User: The target is a DOG1 domain-containing protein from Cannabaceae: MEEEIENISVSIAAMGHKIDGLVNAAKDNGEVVELQAKLAFELQKVRGQLSDRDVFRALNILATNYDLLRVFSAMPREMKVAYVRDLGTYGIR

The starting binder is a nanobody, numbered sequentially along its chain: DVQLVESGGGSVQAGGSLRLSCAASGRGFTIRMMAWFRQAPGKEREFVVAILRRTGYTSYADSVKGRFTISVDNAKDTVYLQMNSLKPEDTAVYYCAALLRSLEDRRFRIYWGLGTQVTVSS

Folding the sequences together gives this model.
């Protein structure tokens, strides 16, 4: 429960460090870094409307896919919830 | 290859209407979401509306609620944006975006159209 949220936050931090190195080489994109830093915070705002599995999957997909992250960041909160649910829950076969 | 082609842009006086369309072409994917964004000169690209294909769930930006309506045809390859009661502040390049999932590798990608200009004059 809290341990899973903490592990997700740690995974995002570790991913952020690796991504920082790559972004510096690819001409630092301050927008991308800012959006990545806000991702866990934005997901936490809607955490009660999402399963732990939805949150974990969304972090993995969005943190490493900048176009998806950018779209997620721009949409209203209610659409963020629907978007995240669509990304994860229905793709399992 | 996936292509999104917008059409229907143009100039209109305030209070007028326009209908945009965006056709997706290509194979080997499922469409999960279709969306419209817009960008006025000197501003960031902003969300207008999106619709999820699986559920039909639709969410509009507050600035366009009640004036704009998104719809899809039965084949769900084309999305439309009906824009009524247009205002000068609606002037922007309108971009279609699609969230696709590849059938081969199951990866998600966002595809963007090239945009269509909408100009609303007083």
């Amino acid at each position: 429960m809290e341990e899973e949220i903490e592990n997700i936050s740690v995974s995002i931090a570790a991913m952020g460090h690796k991504i920082d190195g790559l972004v510096n080489a690819a001409k630092d994109n301050g927008e991308v870094v800012e959006l990545q830093a806000k991702l866990a915070f934005e997901l936490q705002k809607v955490r009660g409307q999402l399963s732990d599995r939805d949150v974990f999957r969304a972090l993995n997909i969005l943190a490493t896919n900048y176009d998806l992250l950018r779209v997620f960041s721009a949409m209203p909160r209610e659409m963020k919830v629907a978007y995240v649910r669509d990304l994860g829950t229905y793709g399992i076969r | 290859d996936v292509q999104l082609v917008e059409s229907g842009g143009g100039s209109v006086q305030a209070g007028g209407s326009l209908r945009l369309s965006c056709a997706a072409s290509g194979r080997g994917f499922t469409i999960r979401m279709m969306a419209w964004f817009r960008q006025a000169p000197g501003k960031e690209r902003e969300f207008v509306v999106a619709i999820l294909r699986r559920t039909g769930y639709t969410s509009y930006a507050d600035s366009v609620k009640g004036r704009f309506t998104i719809s899809v045809d039965n084949a769900k390859d084309t999305v439309y944006l009906q824009m009524n009661s247009l205002k000068p502040e609606d002037t922007a390049v309108y971009y279609c975006a699609a969230l696709l999932r590849s059938l081969e590798d199951r990866r998600f990608r966002i595809y963007w159209g090239l945009g269509t200009q909408v100009t609303v004059s007083s």

Model: All structures and outcomes here come from computation, not from experiment.

User: Consider M33L in the binder's CDR1, where methionine rests against target Y83. Does it raise, lower, or preserve predicted binding?

Model: It lowers it sharply, and no reliable pose emerges. Leucine is also hydrophobic, but it is shorter and branched, so this spot may need methionine's reach and flexibility.

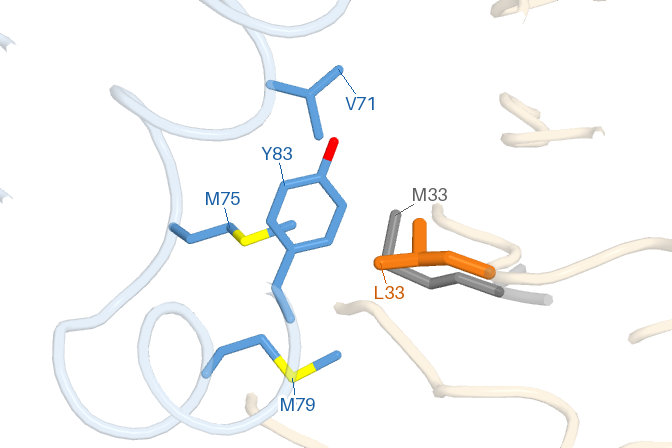
M33L near target V71, M75, M79 and Y83, with the old side chain gray, the new one orange and target residues blue. Throughout, dashed lines are the polar contacts of just the one model drawn; the text follows the consensus of the predictions, so the two can differ.

User: Still from the starting design, pair M33L with Y57K in CDR2, where tyrosine lies against target M79 and A82. True or false: the pair is predicted to favor binding.

Model: False; it strongly disfavors predicted binding and leaves the pose uncertain. M33L already does that alone, so lysine's share is unknown.

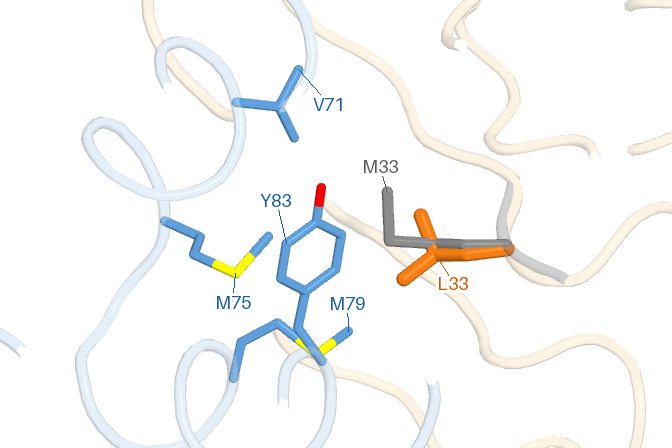
M33L near target M79 and Y83, with the variant laid onto the parent's pose.

User: A50 in CDR2 only grazes target M79. If A50P were made, would predicted binding suffer?

Model: Yes, it would, and the binder has no dependable placement. Proline restricts the backbone and removes an amide hydrogen, which may disturb the strand leading into the loop.

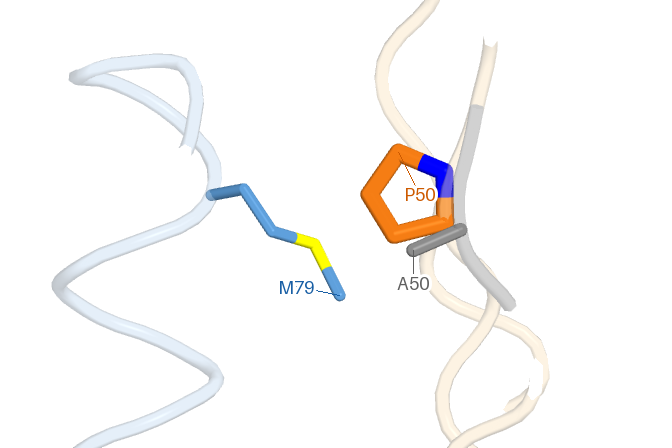
A50P beside target M79.

User: S59 in CDR2 hydrogen-bonds to target E78 and touches M79. How does S59W affect the computed favorability of binding?

Model: It goes far down, with no convincing pose. Tryptophan removes the hydroxyl that bonds to E78 and probably crowds a space suited to a small residue.

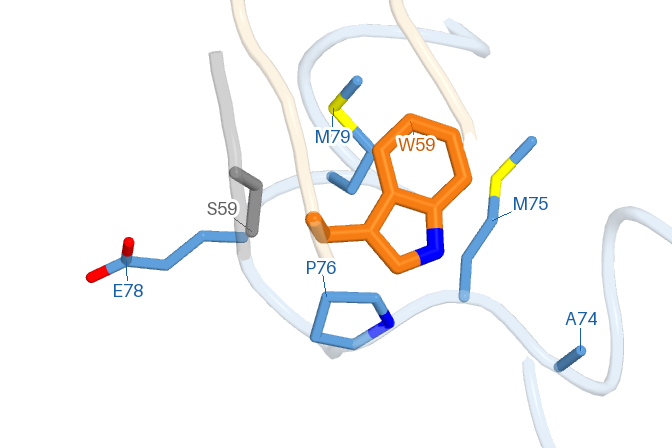
S59W near target P76, E78 and M79.

User: Next is S59A/I110F, changing that serine and a CDR3 isoleucine that contacts target D67, L68 and V71. Say whether it hurts or helps predicted binding.

Model: It hurts, and the pose is unresolved. The missing hydroxyl, the bulkier ring or both could be responsible.

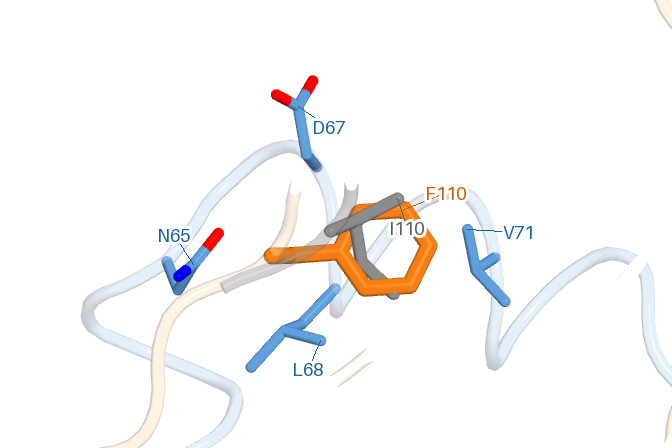
I110F near target D67, L68 and V71.

User: R101 in CDR3 has no steady target contact. Does R101L strengthen or weaken the modelled complex?

Model: It does neither. Leucine settles against target Y90, but this nonpolar contact apparently adds too little to matter, so the parent stays.

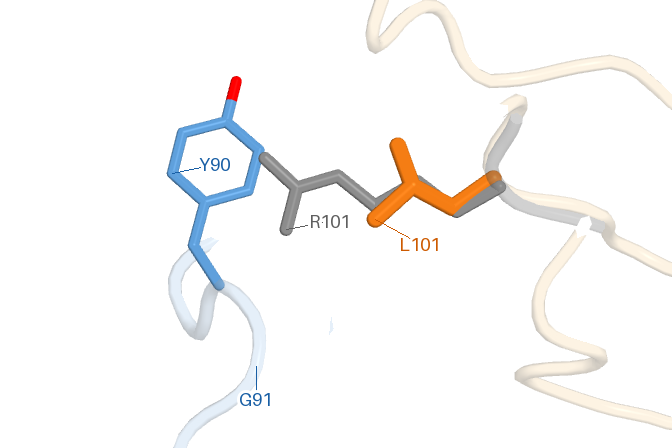
R101L near target Y90 and G91.

User: Consider R32L in CDR1. The arginine forms a salt bridge with target D86 and hydrogen-bonds to its backbone. Does predicted binding rise, fall or hold?

Model: It falls, and no trustworthy pose remains. Leucine can make neither polar interaction, though its own shape could matter as much as their loss.

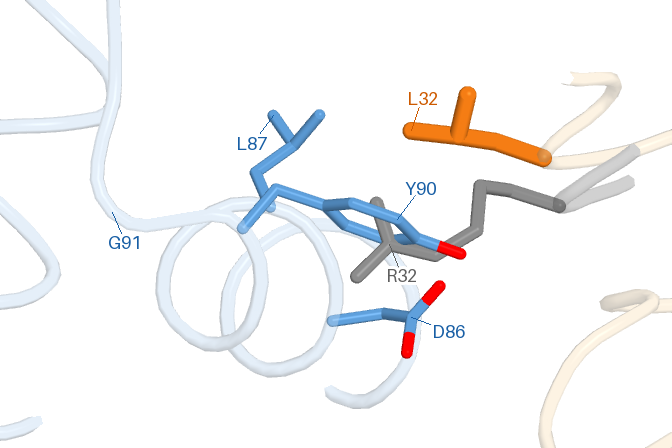
R32L near target D86, L87 and Y90.

User: Back to the binder's R101, which lacks a stable partner. True or false: R101T is predicted to favor binding.

Model: False; predicted binding is much worse, with no settled pose. The contacts don't explain this. Since leucine is tolerated, threonine's branching next to the backbone may upset the loop.

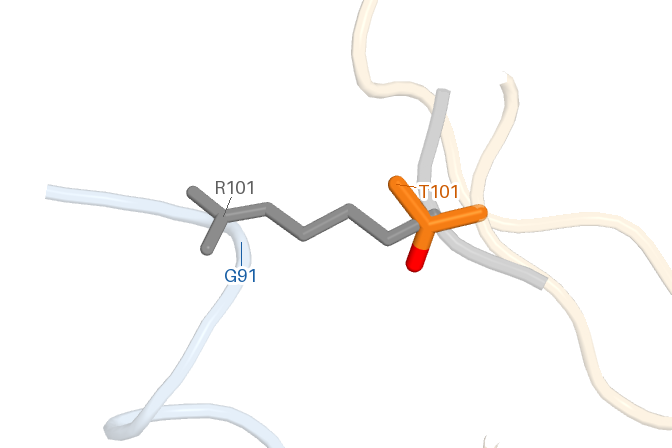
R101T near target G91.

User: R109 in CDR3 just brushes target L68. If R109F were made, would predicted binding suffer?

Model: No, it would hold steady, and the mutation is not kept. Phenylalanine only skims target N65 and L68, probably too lightly for its ring to contribute.

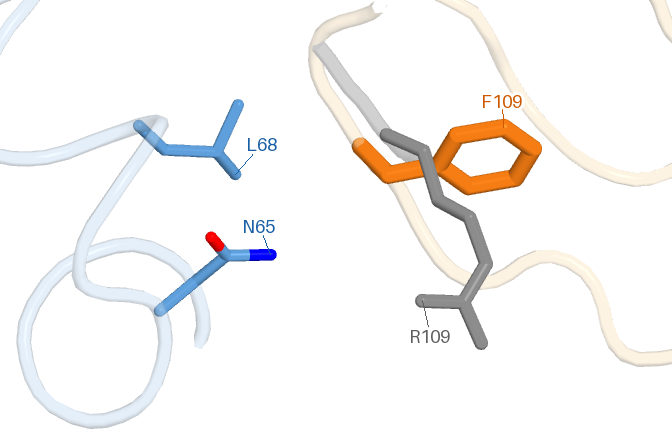
R109F near target N65 and L68.

User: How does A50F, replacing the alanine at the edge of target M79, affect the computed favorability of binding?

Model: It drops steeply, and the binder cannot be placed with confidence. With both proline and phenylalanine faring poorly, this position probably has room for little beyond alanine.

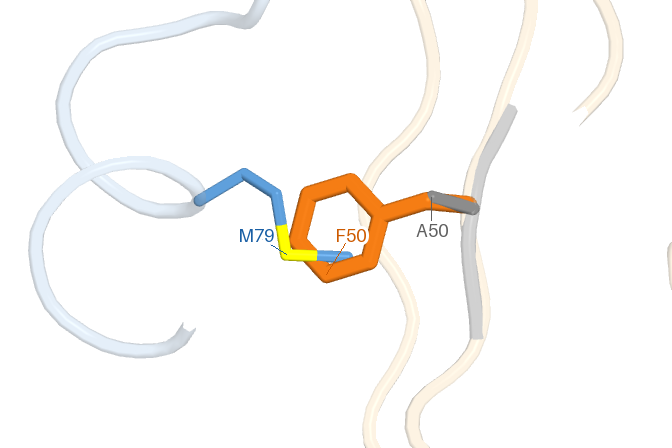
A50F beside target M79, with the variant laid onto the parent's pose.

User: Say whether Y57F hurts or helps predicted binding. The tyrosine sits against target M79 and A82.

Model: It helps, and this becomes the parent. F57 keeps both contacts and adds target E78, while the binder's framework F37 gains target A74. Shedding the hydroxyl may let the ring sit more snugly on the largely nonpolar helix surface.

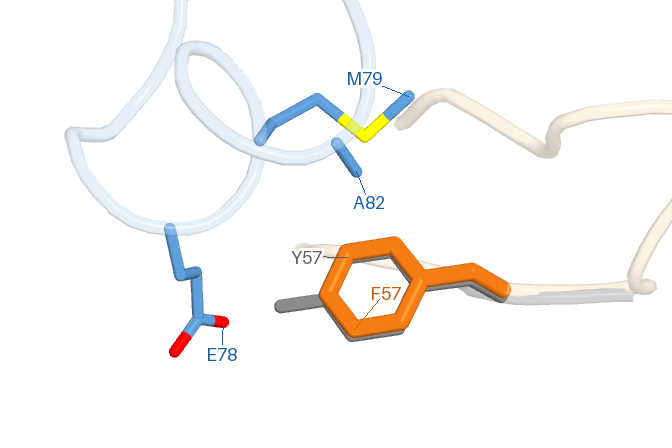
Y57F near target E78, M79 and A82.

User: On that parent, does I110V strengthen or weaken the modelled complex? The isoleucine contacts target D67, L68 and V71.

Model: It strengthens it, so the parent now carries Y57F/I110V. Valine keeps all those contacts, while binder L52 gains target Y83 and binder L99 gains target V71. Trimming one carbon may let the surfaces close together.

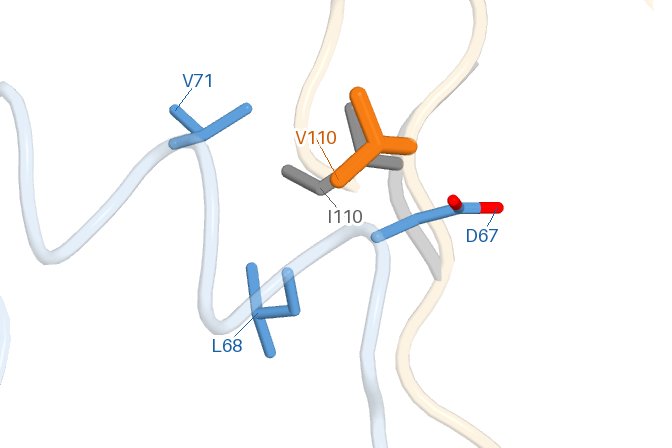
I110V near target D67, L68 and V71.

User: Consider R53L/T55S, at CDR2 positions with no lasting target contact. Does it raise, lower, or preserve predicted binding?

Model: It lowers it greatly. Neither new residue engages the target, yet binder M33, L52 and L99 lose target M79, D86 and V71, respectively. One or both original residues may support the loop's shape.

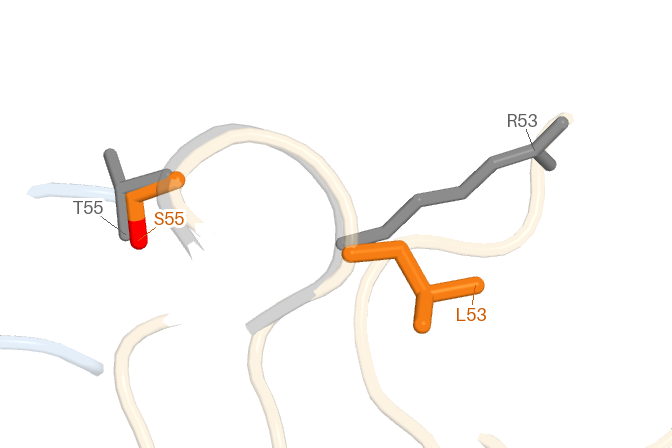
R53L/T55S, with no target residue close enough to be drawn.

User: R32 still pairs with target D86, and R109 now grazes target N65. True or false: R32A/R109K is predicted to favor binding.

Model: False; it disfavors predicted binding. A32 touches target Y90 instead of D86, and K109 has no steady contact. Binder R101 now meets Y90 and bonds to its backbone, and binder L52 gains target M79, but binder M33 loses M79 and L99 loses target V71. The losses may outweigh the gains, though neither mutation can be singled out.

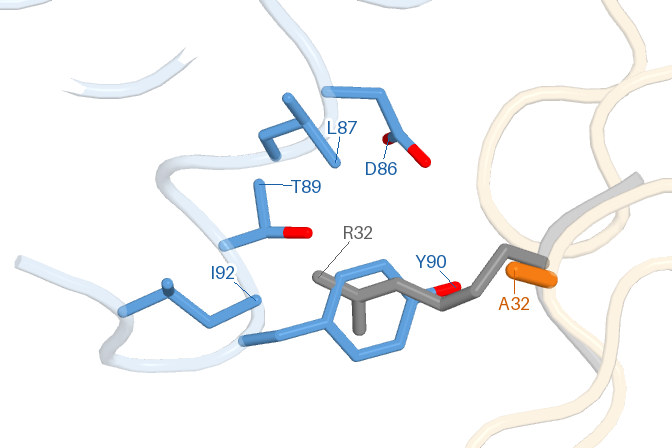
R32A near target D86 and Y90.

User: In this parent, M33 contacts target M75, M79 and Y83, and R54 in CDR2 touches target T89. If M33R/R54Y were made, would predicted binding suffer?

Model: Yes, severely, with no credible pose. Putting a charge in methionine's hydrophobic niche is a plausible cause, but R54Y may also contribute.

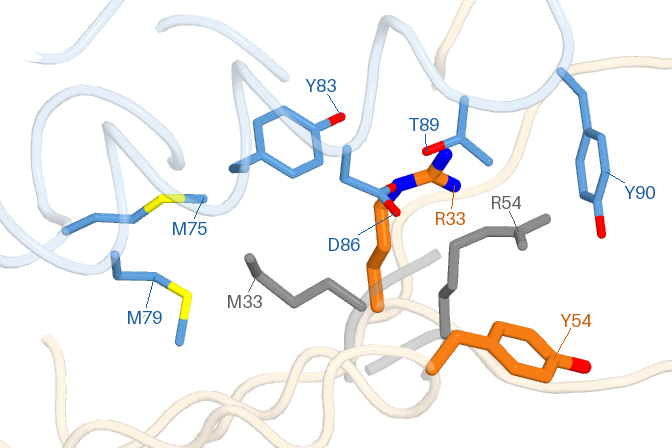
M33R/R54Y near target M79, Y83 and T89, with the variant laid onto the parent's pose.

User: L99 in CDR3 nestles against target L68, V71 and Y83. How does L99D affect the computed favorability of binding?

Model: It is essentially unaffected, so the parent stays. Aspartate gives up L68 and V71 but touches and hydrogen-bonds to Y83, while binder L52 gains target M79. The new bond may offset the lost hydrophobic contact.

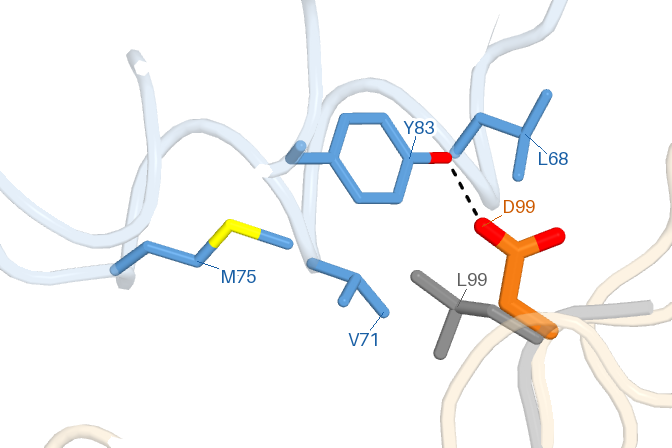
L99D near target L68, V71 and Y83.

User: T30 in CDR1 makes no consistent target contact. Say whether T30S hurts or helps predicted binding.

Model: Neither, and it is not carried forward. Serine only brushes target I92, suggesting that a methyl group matters little at this fringe.

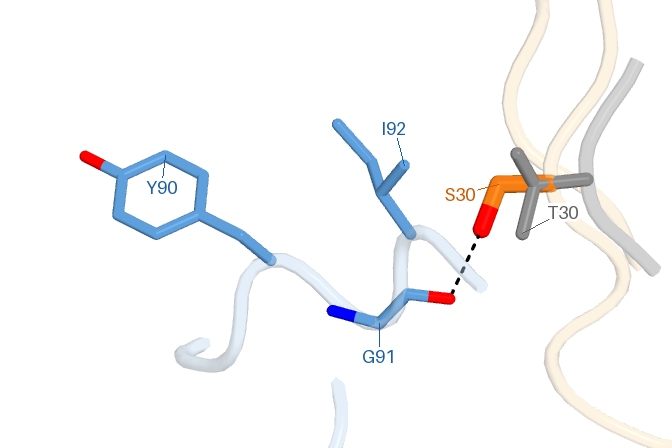
T30S near target Y90 and I92.

User: Does M33L/V110L strengthen or weaken the modelled complex? M33 lies against target M75, M79 and Y83, and V110 against target D67, L68 and V71.

Model: It weakens it greatly, and the pose becomes unreliable. M33L alone is similarly damaging in the starting design, so this says little about leucine at 110.

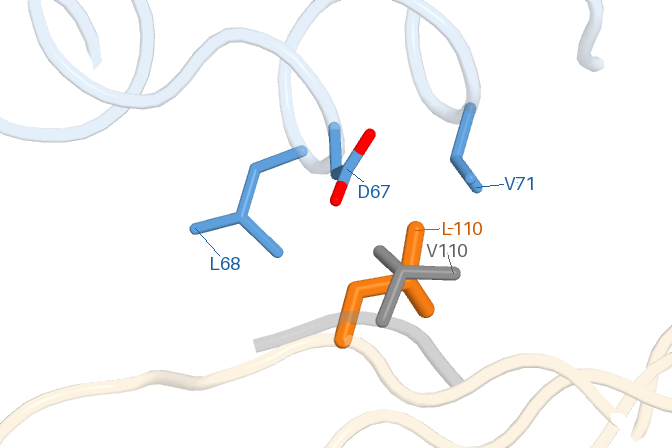
V110L near target D67, L68 and V71.

User: Consider R32A/L99D, replacing the arginine that bridges to target D86 and the leucine on target L68, V71 and Y83. Does it raise, lower, or preserve predicted binding?

Model: It raises it, and both mutations are kept. A32 touches target Y90, while D99 contacts target L68 and Y83 and hydrogen-bonds to Y83. Binder R101 lies against Y90 and bonds to its backbone, and binder L52 gains target M79.

Since L99D alone is neutral, R32A makes the difference in this setting. R101 engages Y90 in both variants containing A32, so the smaller residue may clear its way. That is not enough alongside R109K, so the benefit seems to depend on the accompanying mutation.

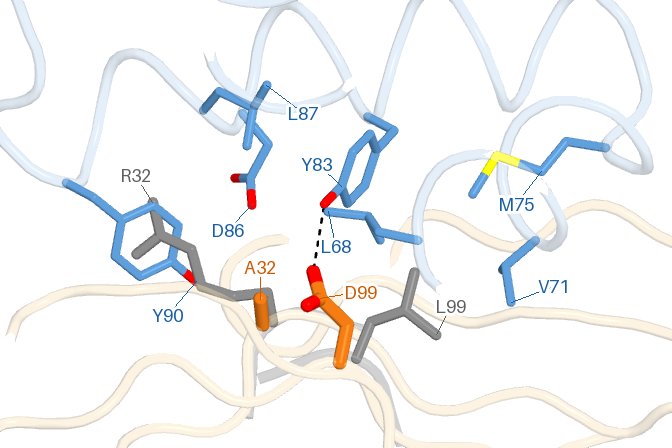
R32A/L99D near target L68, Y83, D86 and Y90.

User: Which design is best overall?

Model: The one carrying R32A/Y57F/L99D/I110V. Its predicted binding is far better than the starting design's, though the modelled interface is only moderately confident.

Its sequence is: DVQLVESGGGSVQAGGSLRLSCAASGRGFTIAMMAWFRQAPGKEREFVVAILRRTGFTSYADSVKGRFTISVDNAKDTVYLQMNSLKPEDTAVYYCAADLRSLEDRRFRVYWGLGTQVTVSS

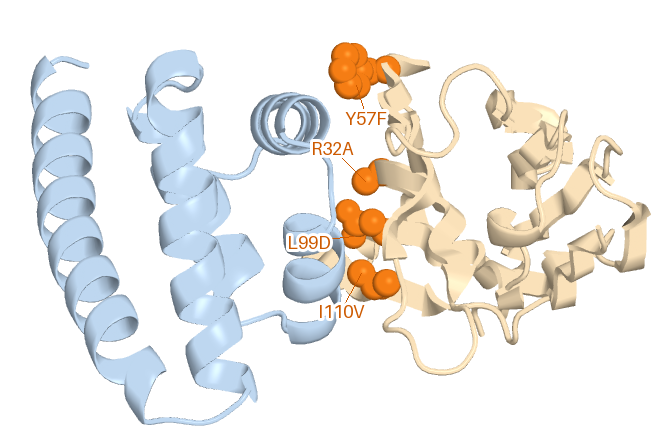
The final complex, with the target pale blue, the binder pale orange and side chains that differ from the start as orange spheres.

User: What does this target want from a binder?

Model: The predictions favor mostly hydrophobic coverage of its helices. Binder M33 supplies a flexible, unbranched chain against target M75 and Y83. F57, better here than tyrosine, covers target E78, M79 and A82, with L52 alongside. Compact V110, better than isoleucine, fits target D67, L68 and V71. Framework F37, F47 and W112 cover the target's V71 to P76 stretch, and F108 reaches target I61, L87, Y90 and I92, although these four are never varied.

A few hydrogen bonds complete the modelled interface: small S59 to target E78, D99 to target Y83, R101 to the backbone of target Y90, and the F108 backbone to target N65. With D99 present, alanine at 32 is favored over the arginine that forms a salt bridge with target D86.

The predictions argue against leucine at binder positions 32 or 33, proline or phenylalanine at 50, tryptophan at 59 and threonine at 101. They also disfavor R53L/T55S, even though neither position steadily touches the target.